# Nanobody design review: a putative phage metallopeptidase domain-containing protein

Target, a putative phage metallopeptidase domain-containing protein: MPIKYYEAPDVKRRVDRIIHQLDLAHISPQLVYCCRSRGSKSRYVVARIHGRRRIWQEVLNLPPAYVIEVISERYDRLAEVDQEKTLIHELLHIPKGFAGGFRPHKGYVTREIVERLYTKLQRNKPGNL

Starting nanobody, numbered sequentially rather than by an antibody scheme: QVQLQESGGGLVQAGGSLRLSCAASGRTDNIAVMAWFRQTPGKEREFVAAIIWRFNVALYADSVKGRLTISRGNAKNTVSLQMNVLKPDDTAVYYCAAVRETPTRVSAYWGQGTQVTVSS

Co-folded model of the target and the binder:
């Protein structure tokens, strides 16, 4: 069964809000793209980040970009809390230089860091009183 | 190994619309990106728009965002550029480009270009 990809404007809106509310100043929202997939054979993966496509920069001199993919079969079943934590997790992989590559899980993308940032996000939400 | 054929260029009044098309032929398996660039005399070729084929994600240069739309065409390995609210500054030769990516090789291919002229 082939994997199909779709636009994800809802995910994009959420990602843009998270970048703003957590003040992730190293991330340019206009260079972060979002999509959905269906038909993934992975049993455990909820989302992936694809970044710095060398084929674009090396052969066509395209601008750098990161693509956050949510796997709809798993992501859509999550409660909103876990959806937001998932997106925070993917955004943490983007290095401060925004130059491509990924920050590793150890030291940068941990449950403890995601939980702290989620708590910060809740304090900064406009409608959360 | 990949041939690209642009079509749809021409003369149009400012404020008008054009739709460019590009069809890939030859070794079209593993096309990873299809894109549009443009060039005016005396300037470097500039990026306009691209589709990342695997994800169907469209990227745009800031100068064209909201006016130009890249999409996959109806035919296999075809990309379109819908150009709306055209300005004299959009006058250029528009080039289709493609990236073919296999595990061992990444190659770029270019079309011959199609002229777009926007009169004031």
């Amino acid at each position: 069964m082939p994997i199909k990809y779709y636009e994800a404007p809802d995910v994009k809106r959420r990602v843009d809000r998270i970048i703003h509310q957590l003040d992730l100043a190293h991330i340019s929202p206009q260079l972060v793209y979002c999509c959905r997939s269906r038909g993934s054979k992975s049993r455990y993966v909820v989302a992936r980040i694809h970044g710095r496509r060398r084929i674009w920069q090396e052969v066509l001199n395209l601008p750098p970009a990161y693509v956050i993919e949510v796997i709809s079969e798993r992501y859509d079943r999550l409660a909103e809390v876990d959806q937001e934590k998932t997106l925070i997790h993917e955004l943490l992989h983007i290095p401060k230089g925004f130059a491509g590559g990924f920050r590793p899980h150890k030291g940068y993308v941990t449950r403890e860091i995601v939980e702290r940032l989620y708590t910060k996000l809740q304090r900064n939400k406009p409608g959360n009183l | 190994q990949v041939q690209l054929q642009e079509s749809g260029g021409g003369l149009v009044q400012a404020g008008g619309s054009l739709r460019l098309s590009c069809a890939a032929s030859g070794r079209t398996d593993n096309i990873a990106v299809m894109a549009w660039f443009r060039q005016t005399p005396g300037k470097e070729r500039e990026f306009v728009a691209a589709i990342i084929w695997r994800f169907n994600v469209a990227l745009y240069a800031d100068s064209v965002k909201g006016r130009l739309t890249i999409s996959r065409g109806n035919a296999k390995n075809t990309v379109s550029l819908q150009m709306n609210v055209l300005k004299p500054d959009d006058t250029a030769v528009y080039y289709c480009a493609a990236v073919r990516e296999t595990p061992t090789r990444v190659s770029a291919y270019w079309g011959q270009g199609t002229q777009v002229t926007v009169s004031s």

All structures and binding outcomes here come from prediction, and none has been measured.

## CDR2 and the target's strands, CDR3 and its helix

The first design, R54L+V57W in CDR2, has weaker predicted binding than the starting template. The binder's Arg54 hydrogen-bonds to and rests against target Tyr5, while its Val57 meets target Tyr33 and Val67. The variant cannot be placed reliably, so either the lost hydrogen-bonding group or the bulky tryptophan could be responsible.

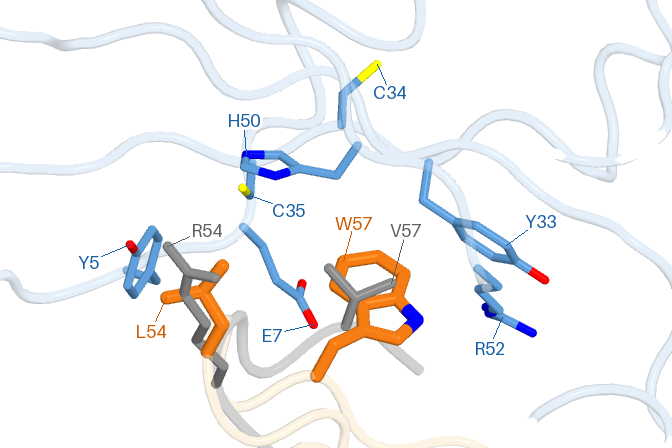
R54L+V57W near target Tyr5 and Tyr33, with old side chains gray, new ones orange and target residues blue. Each close-up shows one of several predicted models, with close polar atoms joined by dashes; some don't hold up in repeat predictions, and the text doesn't count them.

With A108G in CDR3, predicted binding is essentially unchanged, and the template stays. Alanine lies against target Val59 and Leu60, which glycine only grazes, suggesting that this methyl group contributes little.

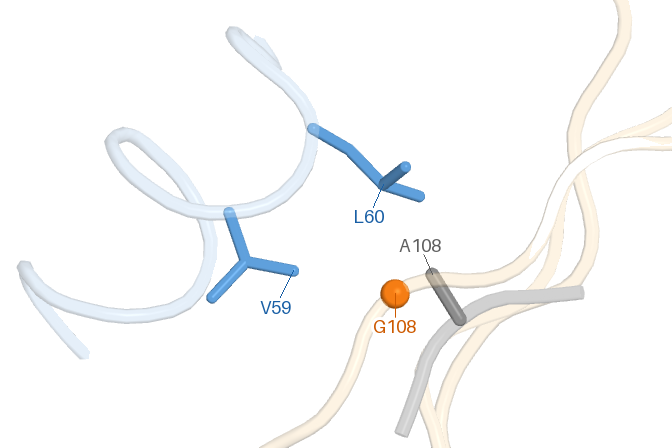
A108G beside target Val59 and Leu60.

F55Q in CDR2 is expected to hurt. The binder's Phe55 nestles among the target's strand residues Tyr5, Cys35, His50 and Val67. Glutamine yields no dependable complex, perhaps because a flexible amide is a poor substitute for a flat ring on this largely nonpolar patch.

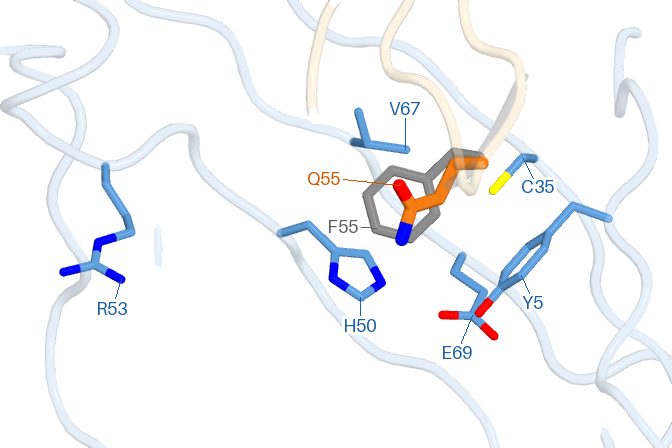
F55Q among target Tyr5, Cys35, His50 and Val67.

Predicted binding is also reduced by F55K+A58R. The same ring is removed, and the binder's Ala58, which only brushes target Tyr33, becomes long and charged. The binding mode is uncertain, and the two swaps cannot be weighed separately.

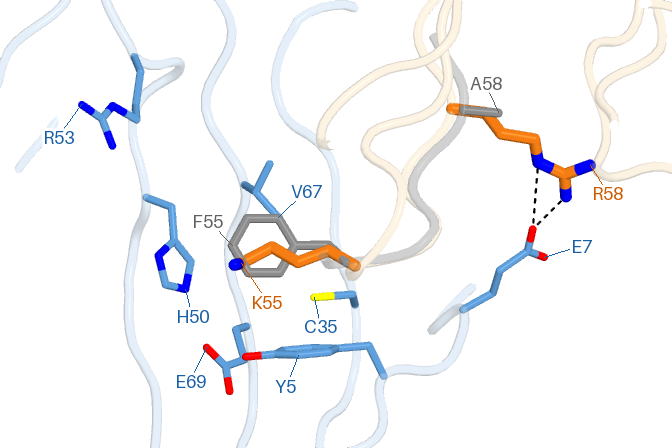
F55K+A58R with target Tyr5, Cys35, His50 and Val67.

A35Y+E101K, spanning CDR1 and CDR3, weakens predicted binding. The binder's Ala35 has no stable target contact, whereas its Glu101 forms a salt bridge with target Arg53. Charge reversal or crowding by tyrosine might explain the loss, but the model is too unsure to tell.

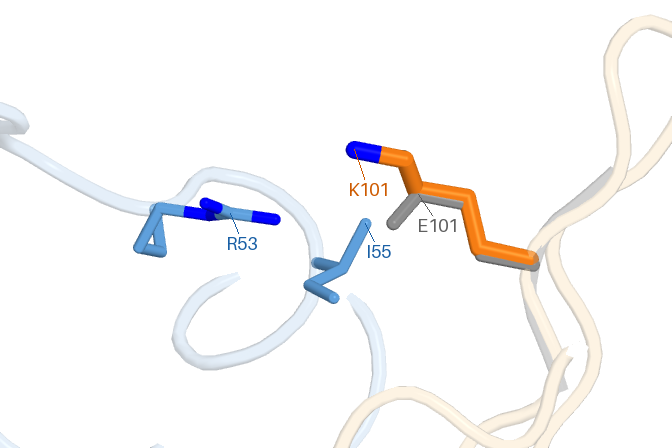
E101K laid onto the template's pose, near target Arg53 and Ile55.

## CDR1 and the helix face

V33P is expected to hurt binding. The binder's Val33 sits against target Trp56, and the proline variant has no trustworthy placement. Proline restricts the backbone and removes an amide hydrogen, which may distort the support for that ring.

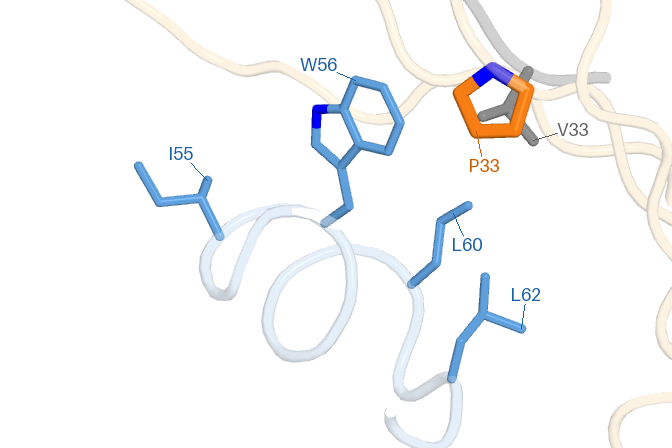
V33P near target Ile55, Trp56 and Leu60.

A35V greatly improves predicted binding and becomes the template. Valine reaches target Leu60, where alanine made no lasting contact, plausibly filling a hydrophobic gap. The binder's Val33 also gains target Ile55, its Ala50 gains target Trp56, and its Glu101 trades target Arg53 for Arg52. Contacts from binder Phe47 to target Pro63 and binder Ala97 to target Leu60 disappear, so the interface seems to resettle around the added bulk.

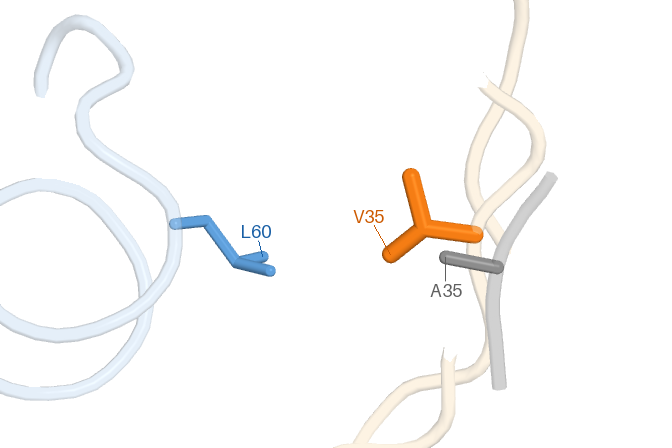
A35V beside target Leu60.

With N30G, predicted binding is weaker than for the new template. Neither residue holds a target contact, although the binder's Arg54 stops resting against target Tyr5. Direct contacts do not explain this; glycine may loosen CDR1 and disturb its neighbor.

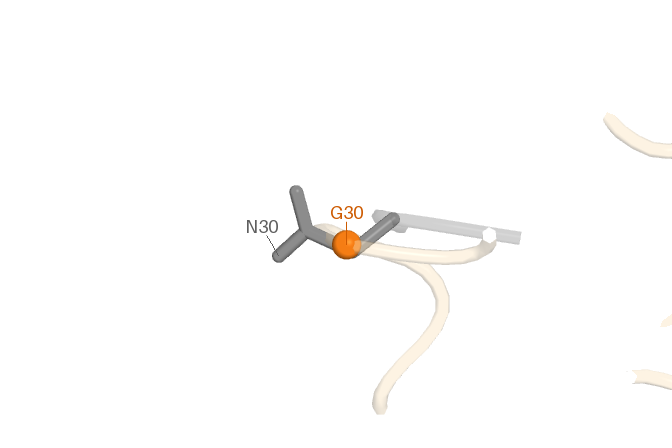
N30G, with no target residue close enough to draw.

## CDR3 and CDR2 around the helix

E101D+A108G sharply reduces predicted binding. In the template, Glu101 pairs with target Arg52 and leans on target Ile55, while Ala108 just skims target Val59. The variant's position is unresolved. Since A108G was neutral earlier, aspartate's shorter reach is the likelier cause, though that comparison used a different template.

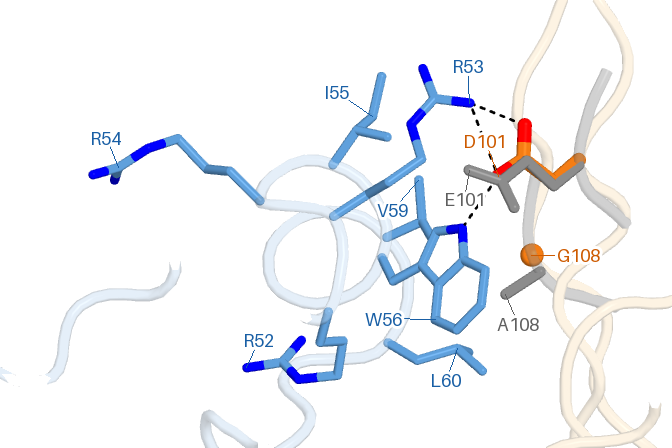
E101D+A108G with target Arg52, Ile55 and Val59.

Predicted binding is much weaker for A50M+V99M. The binder's Ala50 in CDR2 touches target Trp56, and its Val99 in CDR3 fits against target Ile55, Val59 and Leu60. No reliable complex emerges. Methionine is still hydrophobic, so excess length at either site is a plausible problem.

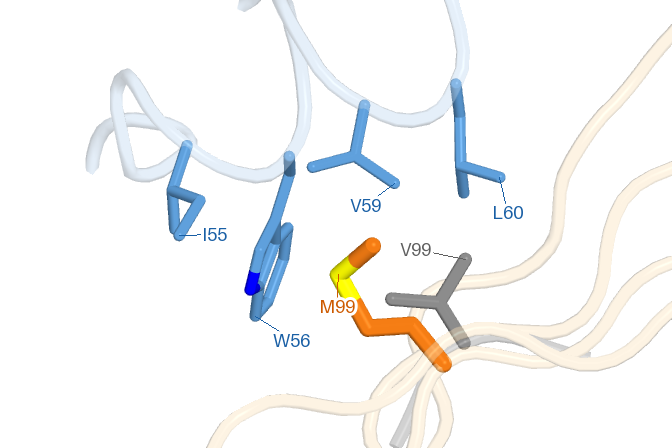
V99M near target Ile55, Trp56, Val59 and Leu60.

A50P is likewise expected to hurt badly. It replaces the small side chain against target Trp56 and leaves the docking uncertain. Proline could disrupt the strand leading into CDR2, or there may be little room beyond a methyl group.

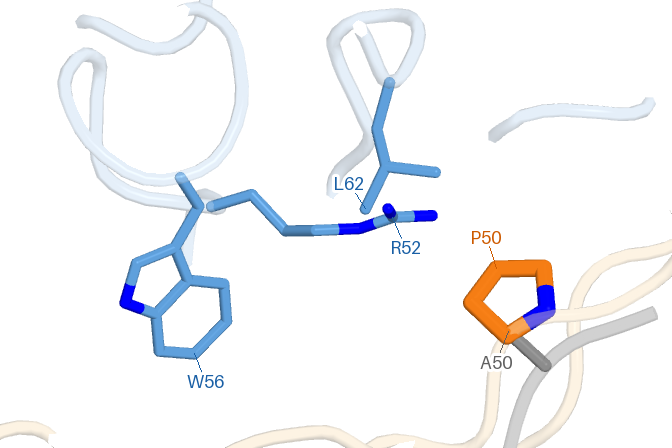
A50P with target Arg52, Trp56 and Leu62.

R54T in CDR2 reduces predicted binding. Threonine still touches target Tyr5 but loses arginine's hydrogen bond to it. The swap also removes a positive charge close to target Arg52, so arginine's bond and reach appear to outweigh that repulsion.

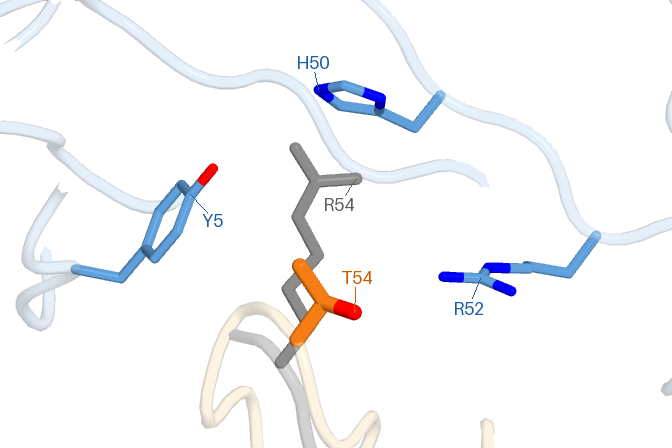
R54T near target Tyr5, His50 and Arg52.

For S107F in CDR3, predicted binding is far weaker. Serine grazes target Val59, and phenylalanine finds no consistent partner. Elsewhere, binder Val33 loses target Trp56 and framework Phe37 loses target Leu62, suggesting that the ring indirectly shifts how the nanobody sits.

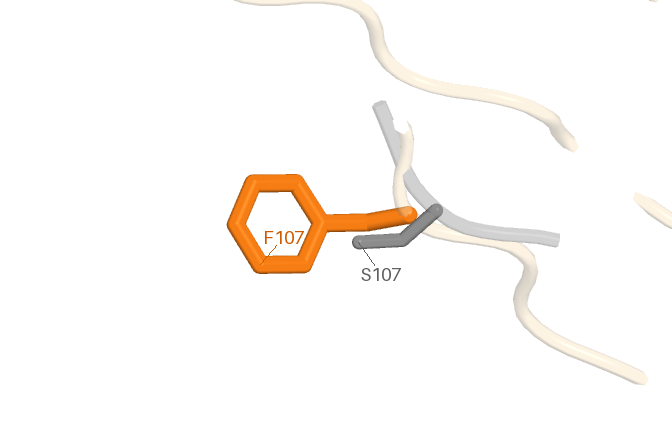
S107F, with no target residue within drawing range.

## The end of CDR2 and the target's Pro63 loop

L59R+S107T makes predicted binding much stronger, and both swaps join A35V in the template. The binder's Arg59 keeps leucine's contacts with target Tyr33 and Trp56, adds target Leu62 and hydrogen-bonds to the backbone of target Pro63. Arginine suits such a site, with a nonpolar stem for packing and a tip that donates hydrogen bonds. The binder's Thr107 has no stable contact, and its Phe37 loses target Leu62. The contacts point toward Arg59, but neither swap is tested alone.

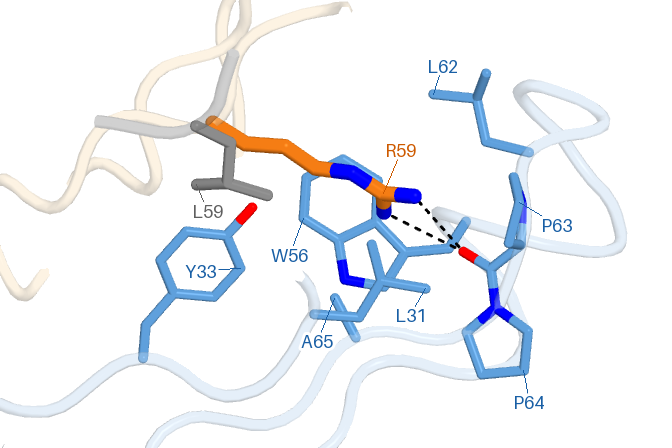
L59R among target Tyr33, Trp56, Leu62 and Pro63.

R59L+E101V greatly reduces predicted binding. Leucine retains only target Tyr33, giving up Trp56, Leu62 and the Pro63 hydrogen bond. In CDR3, valine loses glutamate's salt bridges, now to target Arg52 and Arg54, and its contact with target Ile55. Both losses could contribute.

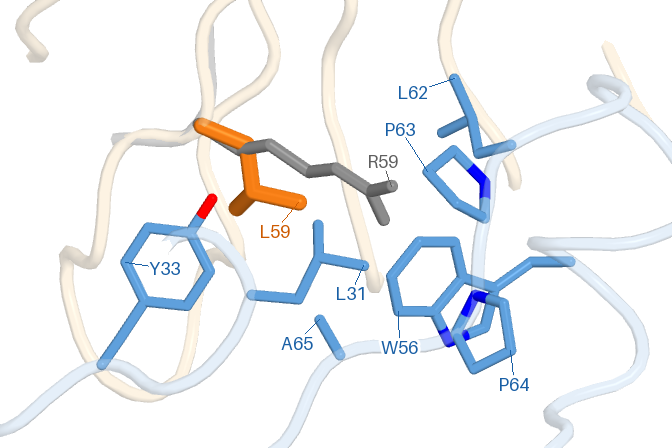
R59L with target Tyr33, Trp56, Leu62 and Pro63.

R59K+T102H is expected to hurt. Lysine preserves the contacts with target Tyr33 and Trp56 and the Pro63 bond, but misses Leu62. In CDR3, Thr102 has a backbone hydrogen bond with target Arg54, which histidine hardly reaches, and binder Glu101 slips off target Ile55. Keeping the charge at binder position 59 is therefore not enough in this pairing.

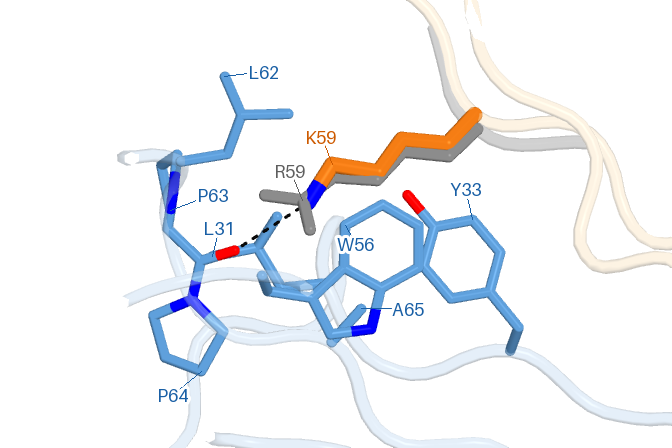
R59K beside target Tyr33, Trp56, Leu62 and Pro63.

## The CDR2 tip and the Tyr5 patch

With F55D, predicted binding is much weaker. The ring that covered target Tyr5, Cys35, His50 and Val67 is gone, and no convincing arrangement replaces it. Burying a short carboxylate there would probably be costly.

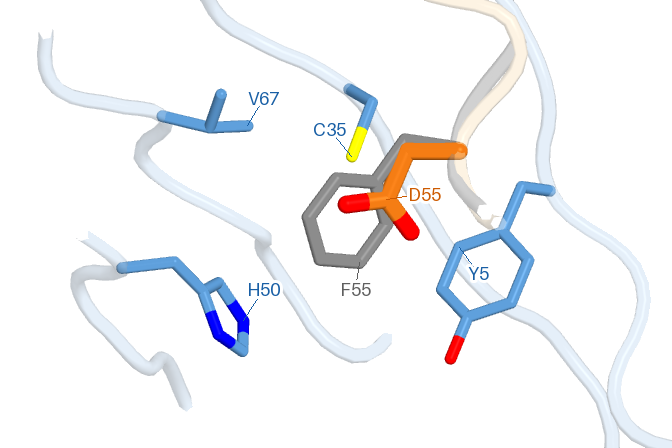
F55D laid onto the template's pose, with target Tyr5, Cys35, His50 and Val67.

R54L+F55M brings a large reduction in predicted binding. Methionine keeps phenylalanine's partners, but leucine loses the hydrogen bond to target Tyr5 and scarcely meets it. Binder Val57 gains target Val67, while binder Arg59 loses target Leu62. The missing bond fits the R54T result, though losing the aromatic ring may matter too.

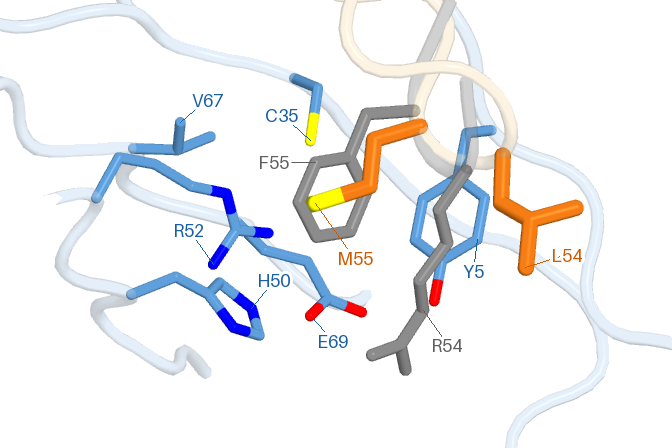
R54L+F55M near target Tyr5, Cys35, His50 and Val67.

## The whole interface

The best design is A35V+L59R+S107T, with a confidently modelled interface and far stronger predicted binding than the start.

Its sequence: QVQLQESGGGLVQAGGSLRLSCAASGRTDNIAVMVWFRQTPGKEREFVAAIIWRFNVARYADSVKGRLTISRGNAKNTVSLQMNVLKPDDTAVYYCAAVRETPTRVTAYWGQGTQVTVSS

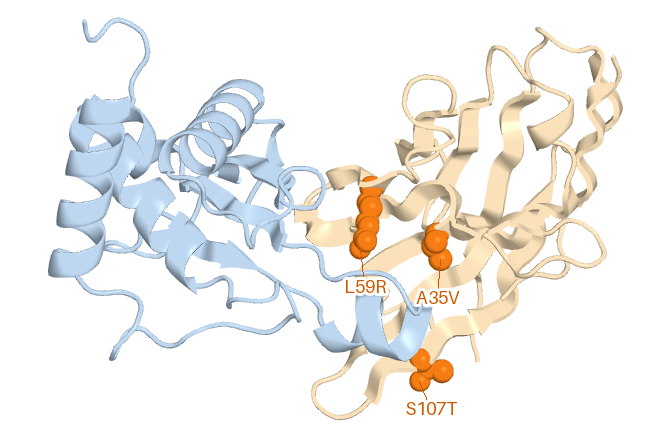
The final complex, with the target pale blue, the binder pale orange and the side chains of A35V+L59R+S107T as orange spheres.

Against the target's helix face of Ile55, Trp56, Val59 and Leu60, the predictions favor compact hydrophobic binder residues: Val33, Val35, Ala50, Ile52, Val99 and Val106, flanked by framework Phe37 and Phe47. Valine at position 35 is the one gain traced to a single swap. On the target's strands, they favor an aromatic Phe55 in the binder, with its Arg54 hydrogen-bonding to target Tyr5.

Around that core, the favored binder has Arg59 reaching the backbone of target Pro63, Glu101 pairing with target Arg52 and Arg54, and Thr102 alongside, although the evidence for these comes from paired swaps. In the binder, the predictions argue against polar or charged residues at 55, shorter side chains at 54, proline at 33 or 50, glycine at 30 and phenylalanine at 107. Paired swaps also suggest caution about replacing Glu101 or lengthening Ala50 and Val99.